# Shaping a minibinder for the bS18 alanine N-acetyltransferase

The site on the [ribosomal protein bS18]-alanine N-acetyltransferase from Mycoplasmatota posed a mixed chemical problem. Acidic and basic side chains lay among aromatic and aliphatic ones, so a binder had to cover nonpolar surface without stranding polar groups.

Target sequence: MKPIIRFMSVDDIPKIVAEDRRILGQTLGEKTLRTELADNPFTEYYVLEDKVTKAFYGHVSVWIDTPLAQIINIYIVPEQQRAGLGTFLIEFVLTLLKSRGCNTLTLEVRPTNAAAIAFYQKFGFTKMTVRKQYYEDGEDADLMLLNF

Starting 74-residue minibinder: MRERIEEVLERIRRLDEEGHHPPYLYRFVTRYAPFIVSAPREDRRRIARVIERAFERRGGLPPEIRELLEELER

Structure prediction before any mutation:
């Protein structure tokens, strides 16, 4: 396993849409994601893959409005969890954001996702507030904050 | 300012037309809330109608969004 992170490209879109639906139950969709890659200067989209086999491991997208940033989407595919890839991806994001002059990062997470919450807490994220009825199914989101 | 408002409207319309889930729309709207609230009254009301229609198609208005729309409609 030789993980590498690179910019998402239009060729990735079909895979991203399929995996977003499988893992998150939602997606930006092909048309919107294509437009985002071409025309959105504030959001950066990255793919995590194997350098040699090109196997898809996950992706992350971040909204950057220096000195603030937000994770829009982030996951590691279930088949590759517990291999340290989540840490690899988060450390990449923090290094990127520091290089852009950012000092604050937020994300939303389902309160029922204890594993993700525990994972983010290890990096120093803390719960800032609750966004009521954030998800389509009516579940609230915990808004988590990291200062760095 | 006027081009910035049209950019916000176009982004919301695009998210709505693509059938995006409330979390992405929610996040975009709340990210731009300070800018939207400070816009001229006519622009605030236009944006509010677009936001309301988009959330109507996705299960209704979360409390935070409803409160924002009330502020925009003043």
């Amino acid at each position: 396993m030789k993980p590498i992170i690179r910019f998402m490209s239009v060729d990735d879109i079909p895979k991203i849409v399929a995996e977003d639906r499988r893992i998150l139950g939602q997606t930006l969709g092909e048309k919107t994601l294509r437009t985002e890659l071409a025309d959105n200067p504030f959001t950066e989209y990255y793919v995590l893959e194997d350098k040699v086999t090109k196997a898809f491991y996950g992706h992350v997208s971040v909204w950057i409005d220096t000195p603030l940033a937000q994770i829009i989407n982030i996951y590691i595919v279930p088949e590759q969890q517990r291999a340290g890839l989540g840490t690899f991806l988060i450390e990449f994001v923090l290094t990127l954001l520091k290089s852009r002059g950012c000092n604050t990062l937020t994300l939303e997470v389902r309160p029922t996702n204890a594993a993700a919450i525990a994972f983010y807490q290890k990096f120093g994220f803390t719960k800032m507030t609750v966004r009521k009825q954030y998800y389509e199914d009516g579940e609230d989101a915990d808004l988590m904050l990291l200062n760095f | 300012m006027r081009e910035r408002i049209e950019e916000v409207l176009e982004r919301i319309r695009r998210l709505d037309e693509e059938g995006h889930h409330p979390p992405y729309l929610y996040r975009f709207v709340t990210r731009y809330a300070p800018f939207i609230v400070s816009a001229p009254r006519e622009d605030r009301r236009r944006i509010a109608r677009v936001i309301e229609r988009a959330f109507e198609r996705r299960g209704g208005l979360p409390p935070e969004i409803r409160e924002l729309l009330e502020e925009l409609e003043r």

All structures and binding changes here were computed from modelled interfaces, not measured. Each round made replacements in the template, the best binder up to that point. The starting design had no reliably predicted binding mode.

## Round 1: Pro22Arg

Pro22Arg, in helix 2, was predicted to be strongly beneficial. A defined complex appeared, with Arg22 hydrogen-bonding to the backbone of target Gln133 and lying against target Tyr134 and Glu136. Its own backbone also bonded to Glu136. Proline has no hydrogen-bond donors, so gaining them probably anchored the binder to this loop. The variant became the template.

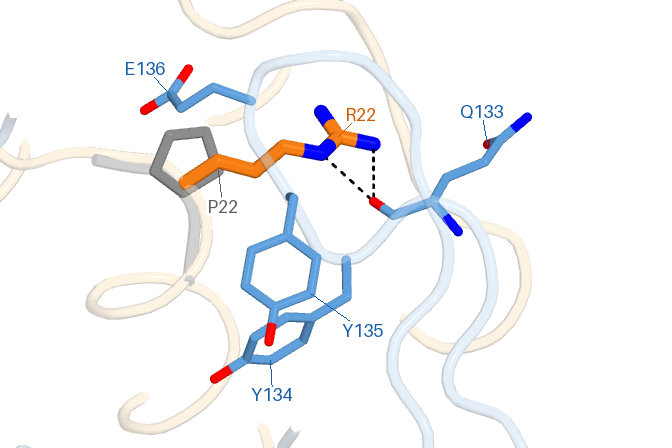
Pro22Arg beside target Gln133, Tyr134 and Glu136, with the old side chain gray, the new one orange and the target's residues blue. These views use one predicted model apiece and draw its polar contacts as dashes; the discussion ignores those that don't recur across predictions.

## Round 2: Arg27His and Glu64Leu

Predicted affinity decreased sharply with Arg27His and Glu64Leu, and both were discarded. Arg27, in helix 2, had formed a salt bridge with target Glu108 and a hydrogen bond to target Tyr134. Glu64, in helix 4, had paired with target Arg131. The variant had no dependable placement, and either replacement could have been responsible.

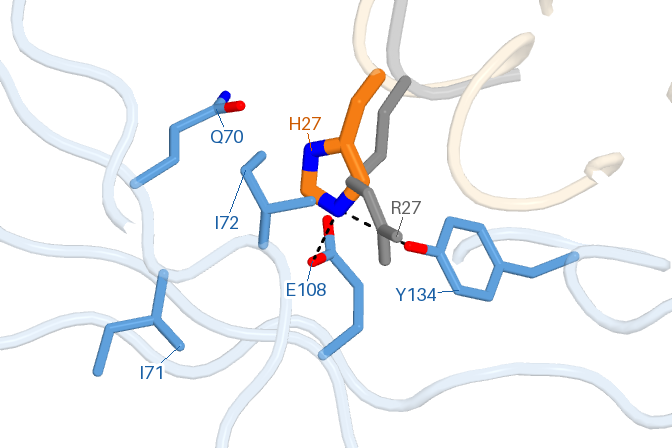
Arg27His near target Gln70, Ile72, Glu108 and Tyr134.

## Round 3: Pro63Val

Pro63Val, in helix 4, was expected to hurt badly and was rejected. Pro63 had rested against target Lys132 and Gln133, whereas the valine variant could not be placed reliably. Both residues are nonpolar, suggesting that the ring's shape or backbone restraint mattered.

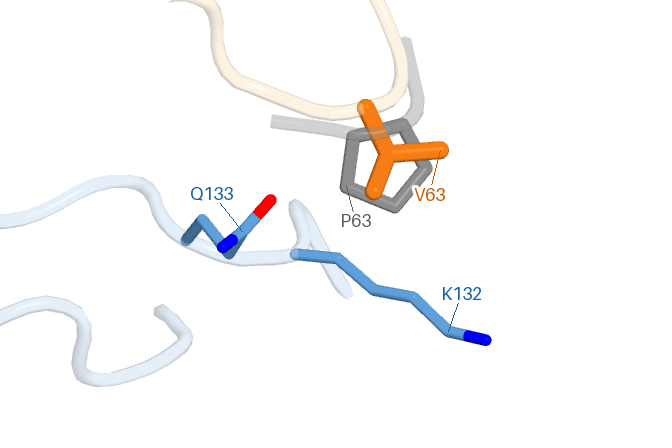
Pro63Val beside target Lys132 and Gln133.

## Round 4: Tyr26Arg

Tyr26Arg was predicted to be severely damaging and was dropped. From helix 2, Tyr26 had lain against target Arg131 and Tyr134, and without it no clear binding mode remained. An aromatic face probably suited those neighbours better than another positive charge.

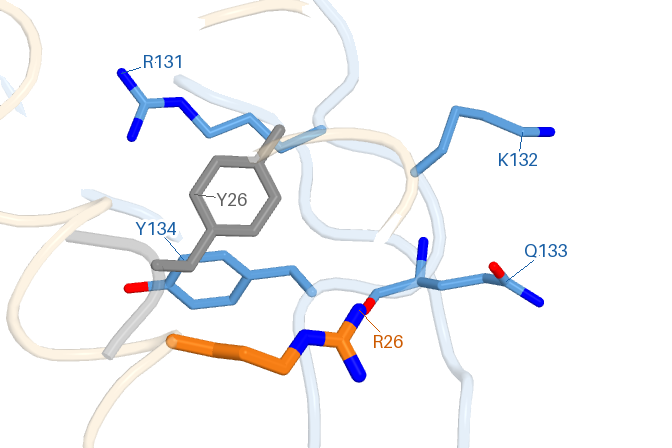
Tyr26Arg near target Arg131 and Tyr134.

## Round 5: Arg11Tyr and His20Thr

Arg11Tyr and His20Thr together were predicted to be advantageous and entered the template. In helix 1, Tyr11 exchanged arginine's salt bridge with target Glu36 for hydrogen bonds to target Glu36 and Asn40. In the following loop, Thr20 kept a hydrogen bond to target Thr32 but lost histidine's bond to the backbone of target Leu28. Neither replacement could be credited alone.

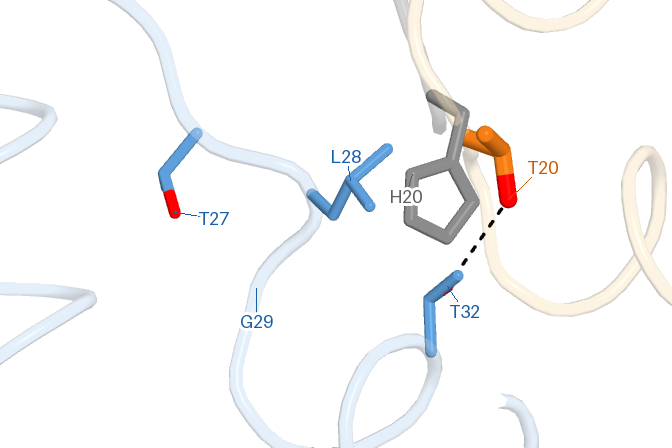
His20Thr near target Leu28 and Thr32.

## Round 6: His21Asn and Arg27Leu

With His21Asn and Arg27Leu, predicted affinity increased, and both were kept. Loop residue His21 had only leaned on the target, while Asn21 hydrogen-bonded to the backbone of target Thr27. Leu27 gave up arginine's polar bonds, including the bridge to target Glu108, but still touched target Ile72 and Tyr134. That bridge was evidently dispensable, although the source of the gain was unresolved.

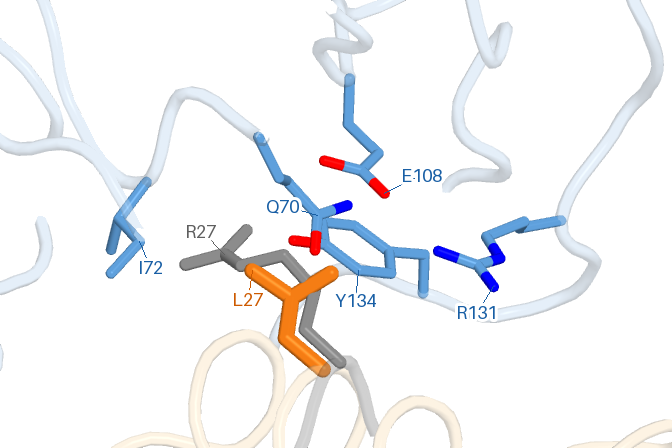
Arg27Leu near target Ile72, Glu108 and Tyr134.

## Round 7: Arg14Glu and Pro23Glu

The pair Arg14Glu and Pro23Glu was predicted to be deleterious and was not retained. In helix 1, Glu14 lost arginine's salt bridge with target Asp39 and only grazed target Thr35. In helix 2, Glu23 kept most of proline's contacts and bonded to the backbone of target Glu136. Each put negative charge near a target acid, so either may have been repelled.

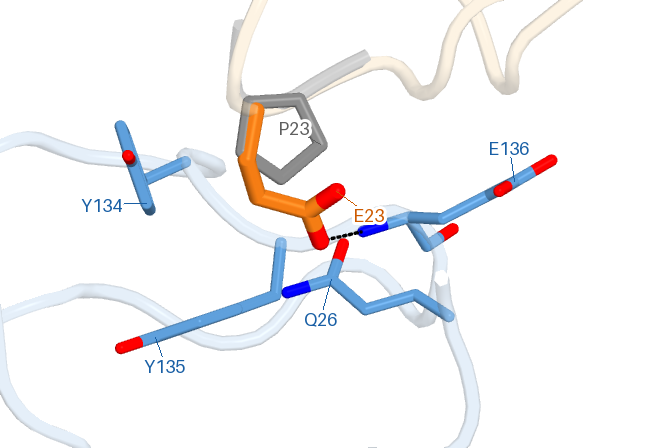
Pro23Glu among target Gln26, Tyr134, Tyr135 and Glu136.

## Round 8: Tyr24Thr

Predicted affinity fell steeply with Tyr24Thr, leaving the template unchanged. Tyr24, in helix 2, had contacted target Leu28, Thr32 and Ile72 and hydrogen-bonded to target Glu36. Threonine, apparently too short to fill that space, merely brushed Leu28. Binder residues 14, 20 and 21 also lost polar bonds.

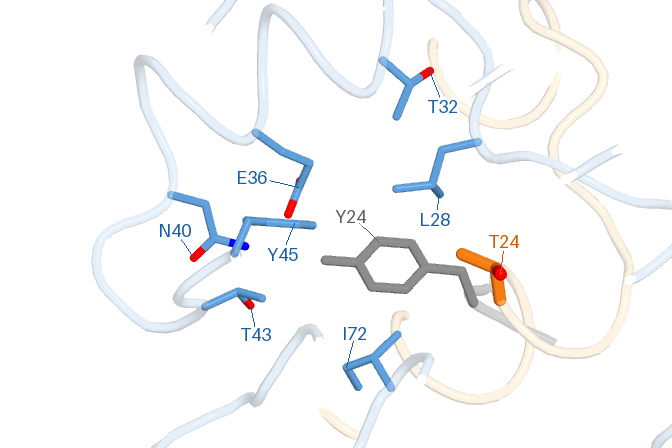
Tyr24Thr among target Leu28, Thr32, Glu36 and Ile72.

## Round 9: Leu27Asn

Leu27Asn was predicted to be neutral, so leucine stayed. Asn27 traded contact with target Ile72 for target Gln70 and added a hydrogen bond to target Tyr134. These mixed surroundings seemed to accept polar and nonpolar side chains alike.

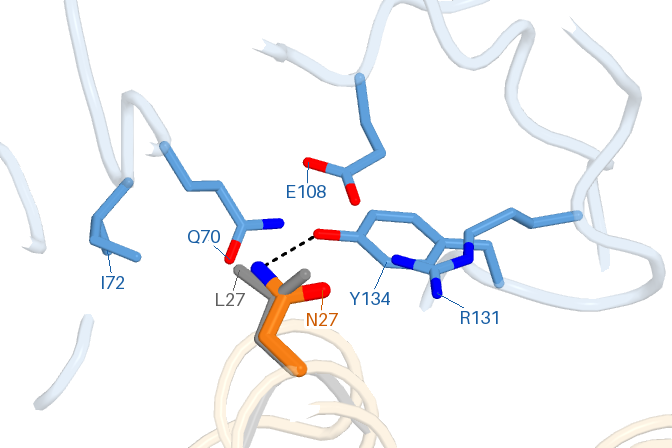
Leu27Asn near target Gln70, Ile72 and Tyr134.

## Round 10: Leu15Ala and Tyr26Ser

Combining Leu15Ala with Tyr26Ser was expected to hurt greatly, and neither was adopted. No trustworthy complex emerged. Leu15, in helix 1, had scarcely reached target Thr32, so losing the Tyr26 ring beside target Arg131 and Tyr134 was the likelier cause, though Leu15 may have supported the fold.

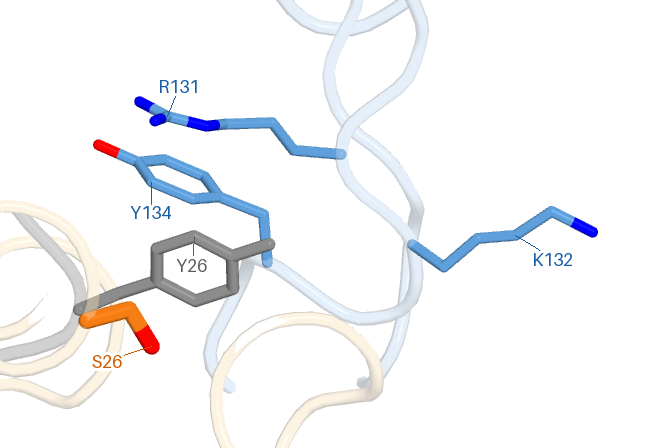
Tyr26Ser, with the variant laid onto the template's pose, near target Arg131 and Tyr134.

## Round 11: Tyr11Ile and Pro63Asn

Tyr11Ile with Pro63Asn was predicted to be highly deleterious and was set aside. Ile11 could not make tyrosine's hydrogen bond to target Glu36 and had no stable contact. Asn63 lost proline's contact with target Gln133 and hardly met target Lys132. This echoed Pro63Val, but the two effects were not separated.

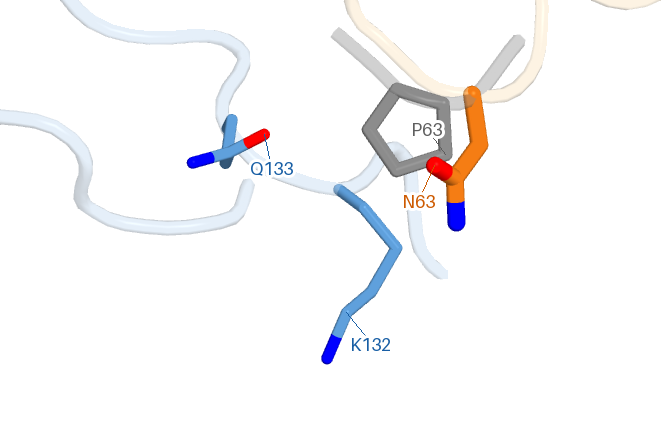
Pro63Asn beside target Lys132 and Gln133.

## Round 12: Tyr26Phe and Leu27Phe

Tyr26Phe and Leu27Phe were predicted to be tolerated, without a clear gain, and the template stood. Phe26 preserved the contacts with target Arg131 and Tyr134, suggesting that the ring mattered more than the hydroxyl. Phe27 left Tyr134, kept target Ile72 and reached target Trp63 and Gln70.

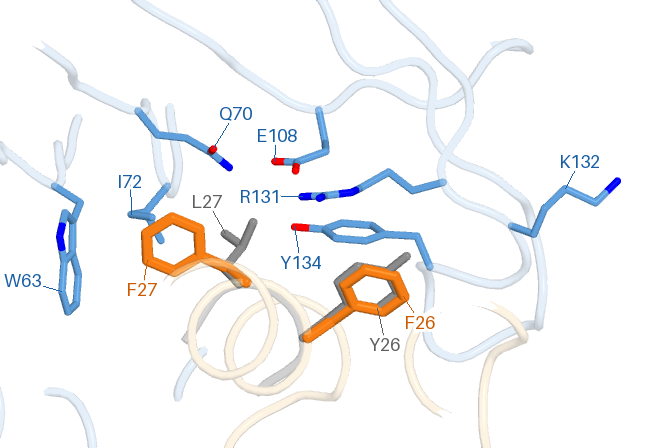
Tyr26Phe and Leu27Phe near target Trp63, Gln70, Ile72, Arg131 and Tyr134.

## Round 13: Tyr24Lys and Glu64Gln

A large decrease in predicted affinity followed Tyr24Lys and Glu64Gln, so neither was kept. Lys24 formed a salt bridge with target Glu36 and a hydrogen bond to target Tyr45, but lost tyrosine's packing against target Thr32 and Ile72. Gln64 exchanged the bridge to target Arg131 for bonds to the target backbone. The new bonds apparently could not offset the lost ring, the lost charge pair, or both.

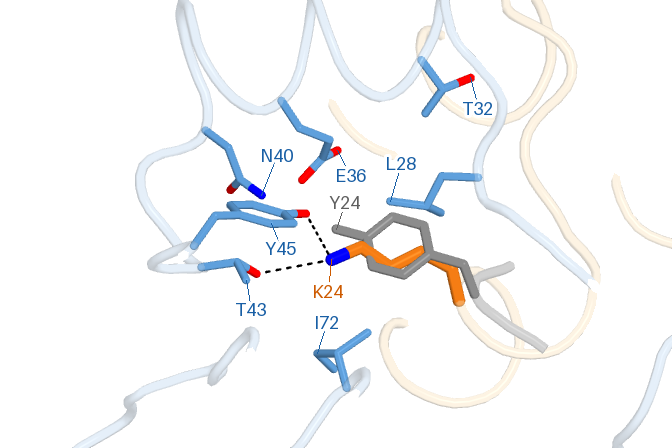
Tyr24Lys among target Leu28, Glu36, Tyr45 and Ile72.

## Round 14: Arg22Pro

Arg22Pro was predicted to be very damaging, and arginine remained. Proline still touched target Glu136 but lost the hydrogen bonds to target Gln133, Tyr135 and Glu136. This reversal of round 1 supported the idea that donors here secured the target loop.

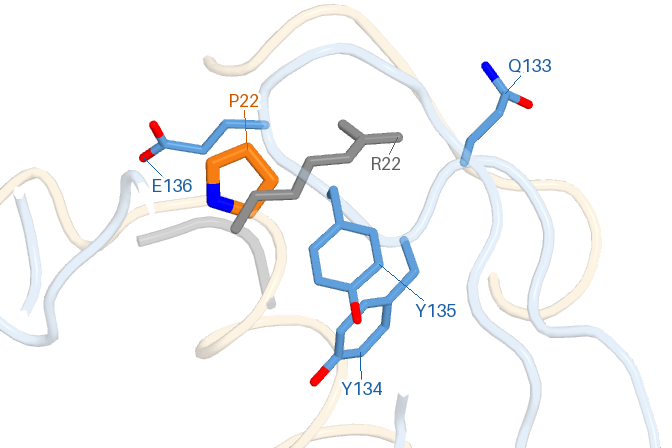
Arg22Pro beside target Gln133, Tyr135 and Glu136.

## Round 15: Glu18Asp

Glu18Asp, in helix 1, was expected to help and joined the template. The shorter acid stayed against target Lys31 but lost glutamate's hydrogen bonds to target Thr32 and Thr35, while binder Tyr11 gained contact with Thr35. These contacts did not readily explain the improvement.

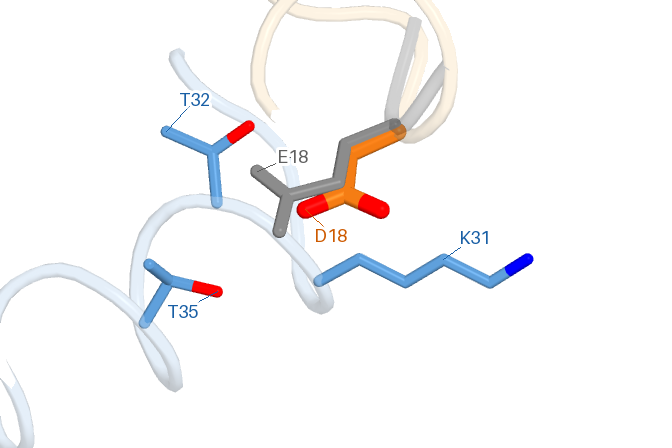
Glu18Asp near target Lys31, Thr32 and Thr35.

## Round 16: Tyr11Arg and Thr20Glu

Tyr11Arg and Thr20Glu lowered predicted affinity substantially and were rejected. Arg11 touched target Asn40 but lost tyrosine's contacts with target Thr35 and Glu36. Glu20 left target Thr32 for a salt bridge with target Arg21, and binder Asn21 lost its hold on target Thr27. The binder's loop may have shifted, but neither replacement was isolated.

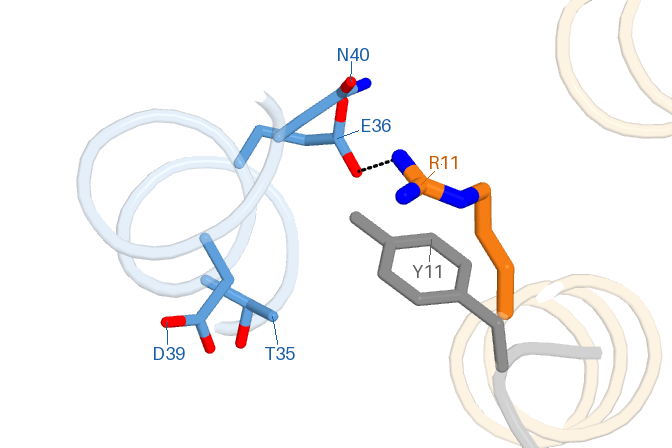
Tyr11Arg near target Thr35, Glu36 and Asn40.

## The resulting design

The best design was the template from round 15, carrying Arg11Tyr, Glu18Asp, His20Thr, His21Asn, Pro22Arg and Arg27Leu. It had a confidently modelled interface and far higher predicted affinity than the start.

Final sequence: MRERIEEVLEYIRRLDEDGTNRPYLYLFVTRYAPFIVSAPREDRRRIARVIERAFERRGGLPPEIRELLEELER

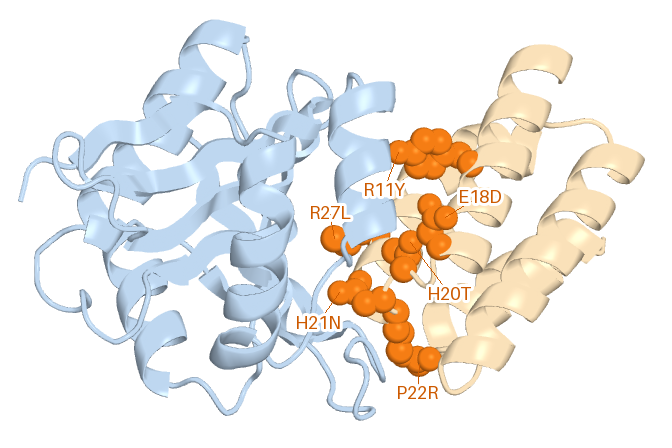
The final complex, with the target pale blue, the binder pale orange and side chains that differ from the start as orange spheres.

## What the target wanted from a binder

The predictions favored a core in helix 2: arginine at 22 to hydrogen-bond with the target's Gln133–Glu136 loop, tyrosine at 24 between target Leu28, Glu36 and Ile72, and an aromatic ring at 26 against target Arg131 and Tyr134. They also favored proline at 63 and aspartate over glutamate at 18.

Evidence from paired replacements was less certain, but supported Tyr11, Thr20, Asn21 and Pro23, along with Arg14 facing target Asp39 and Glu64 facing target Arg131. Position 27 was permissive, with leucine, asparagine and phenylalanine faring similarly.

The predictions argued against proline at 22, small or charged substitutes for the rings at 24 and 26, and probably acids facing the target's acids. New salt bridges did not reliably make up for lost packing.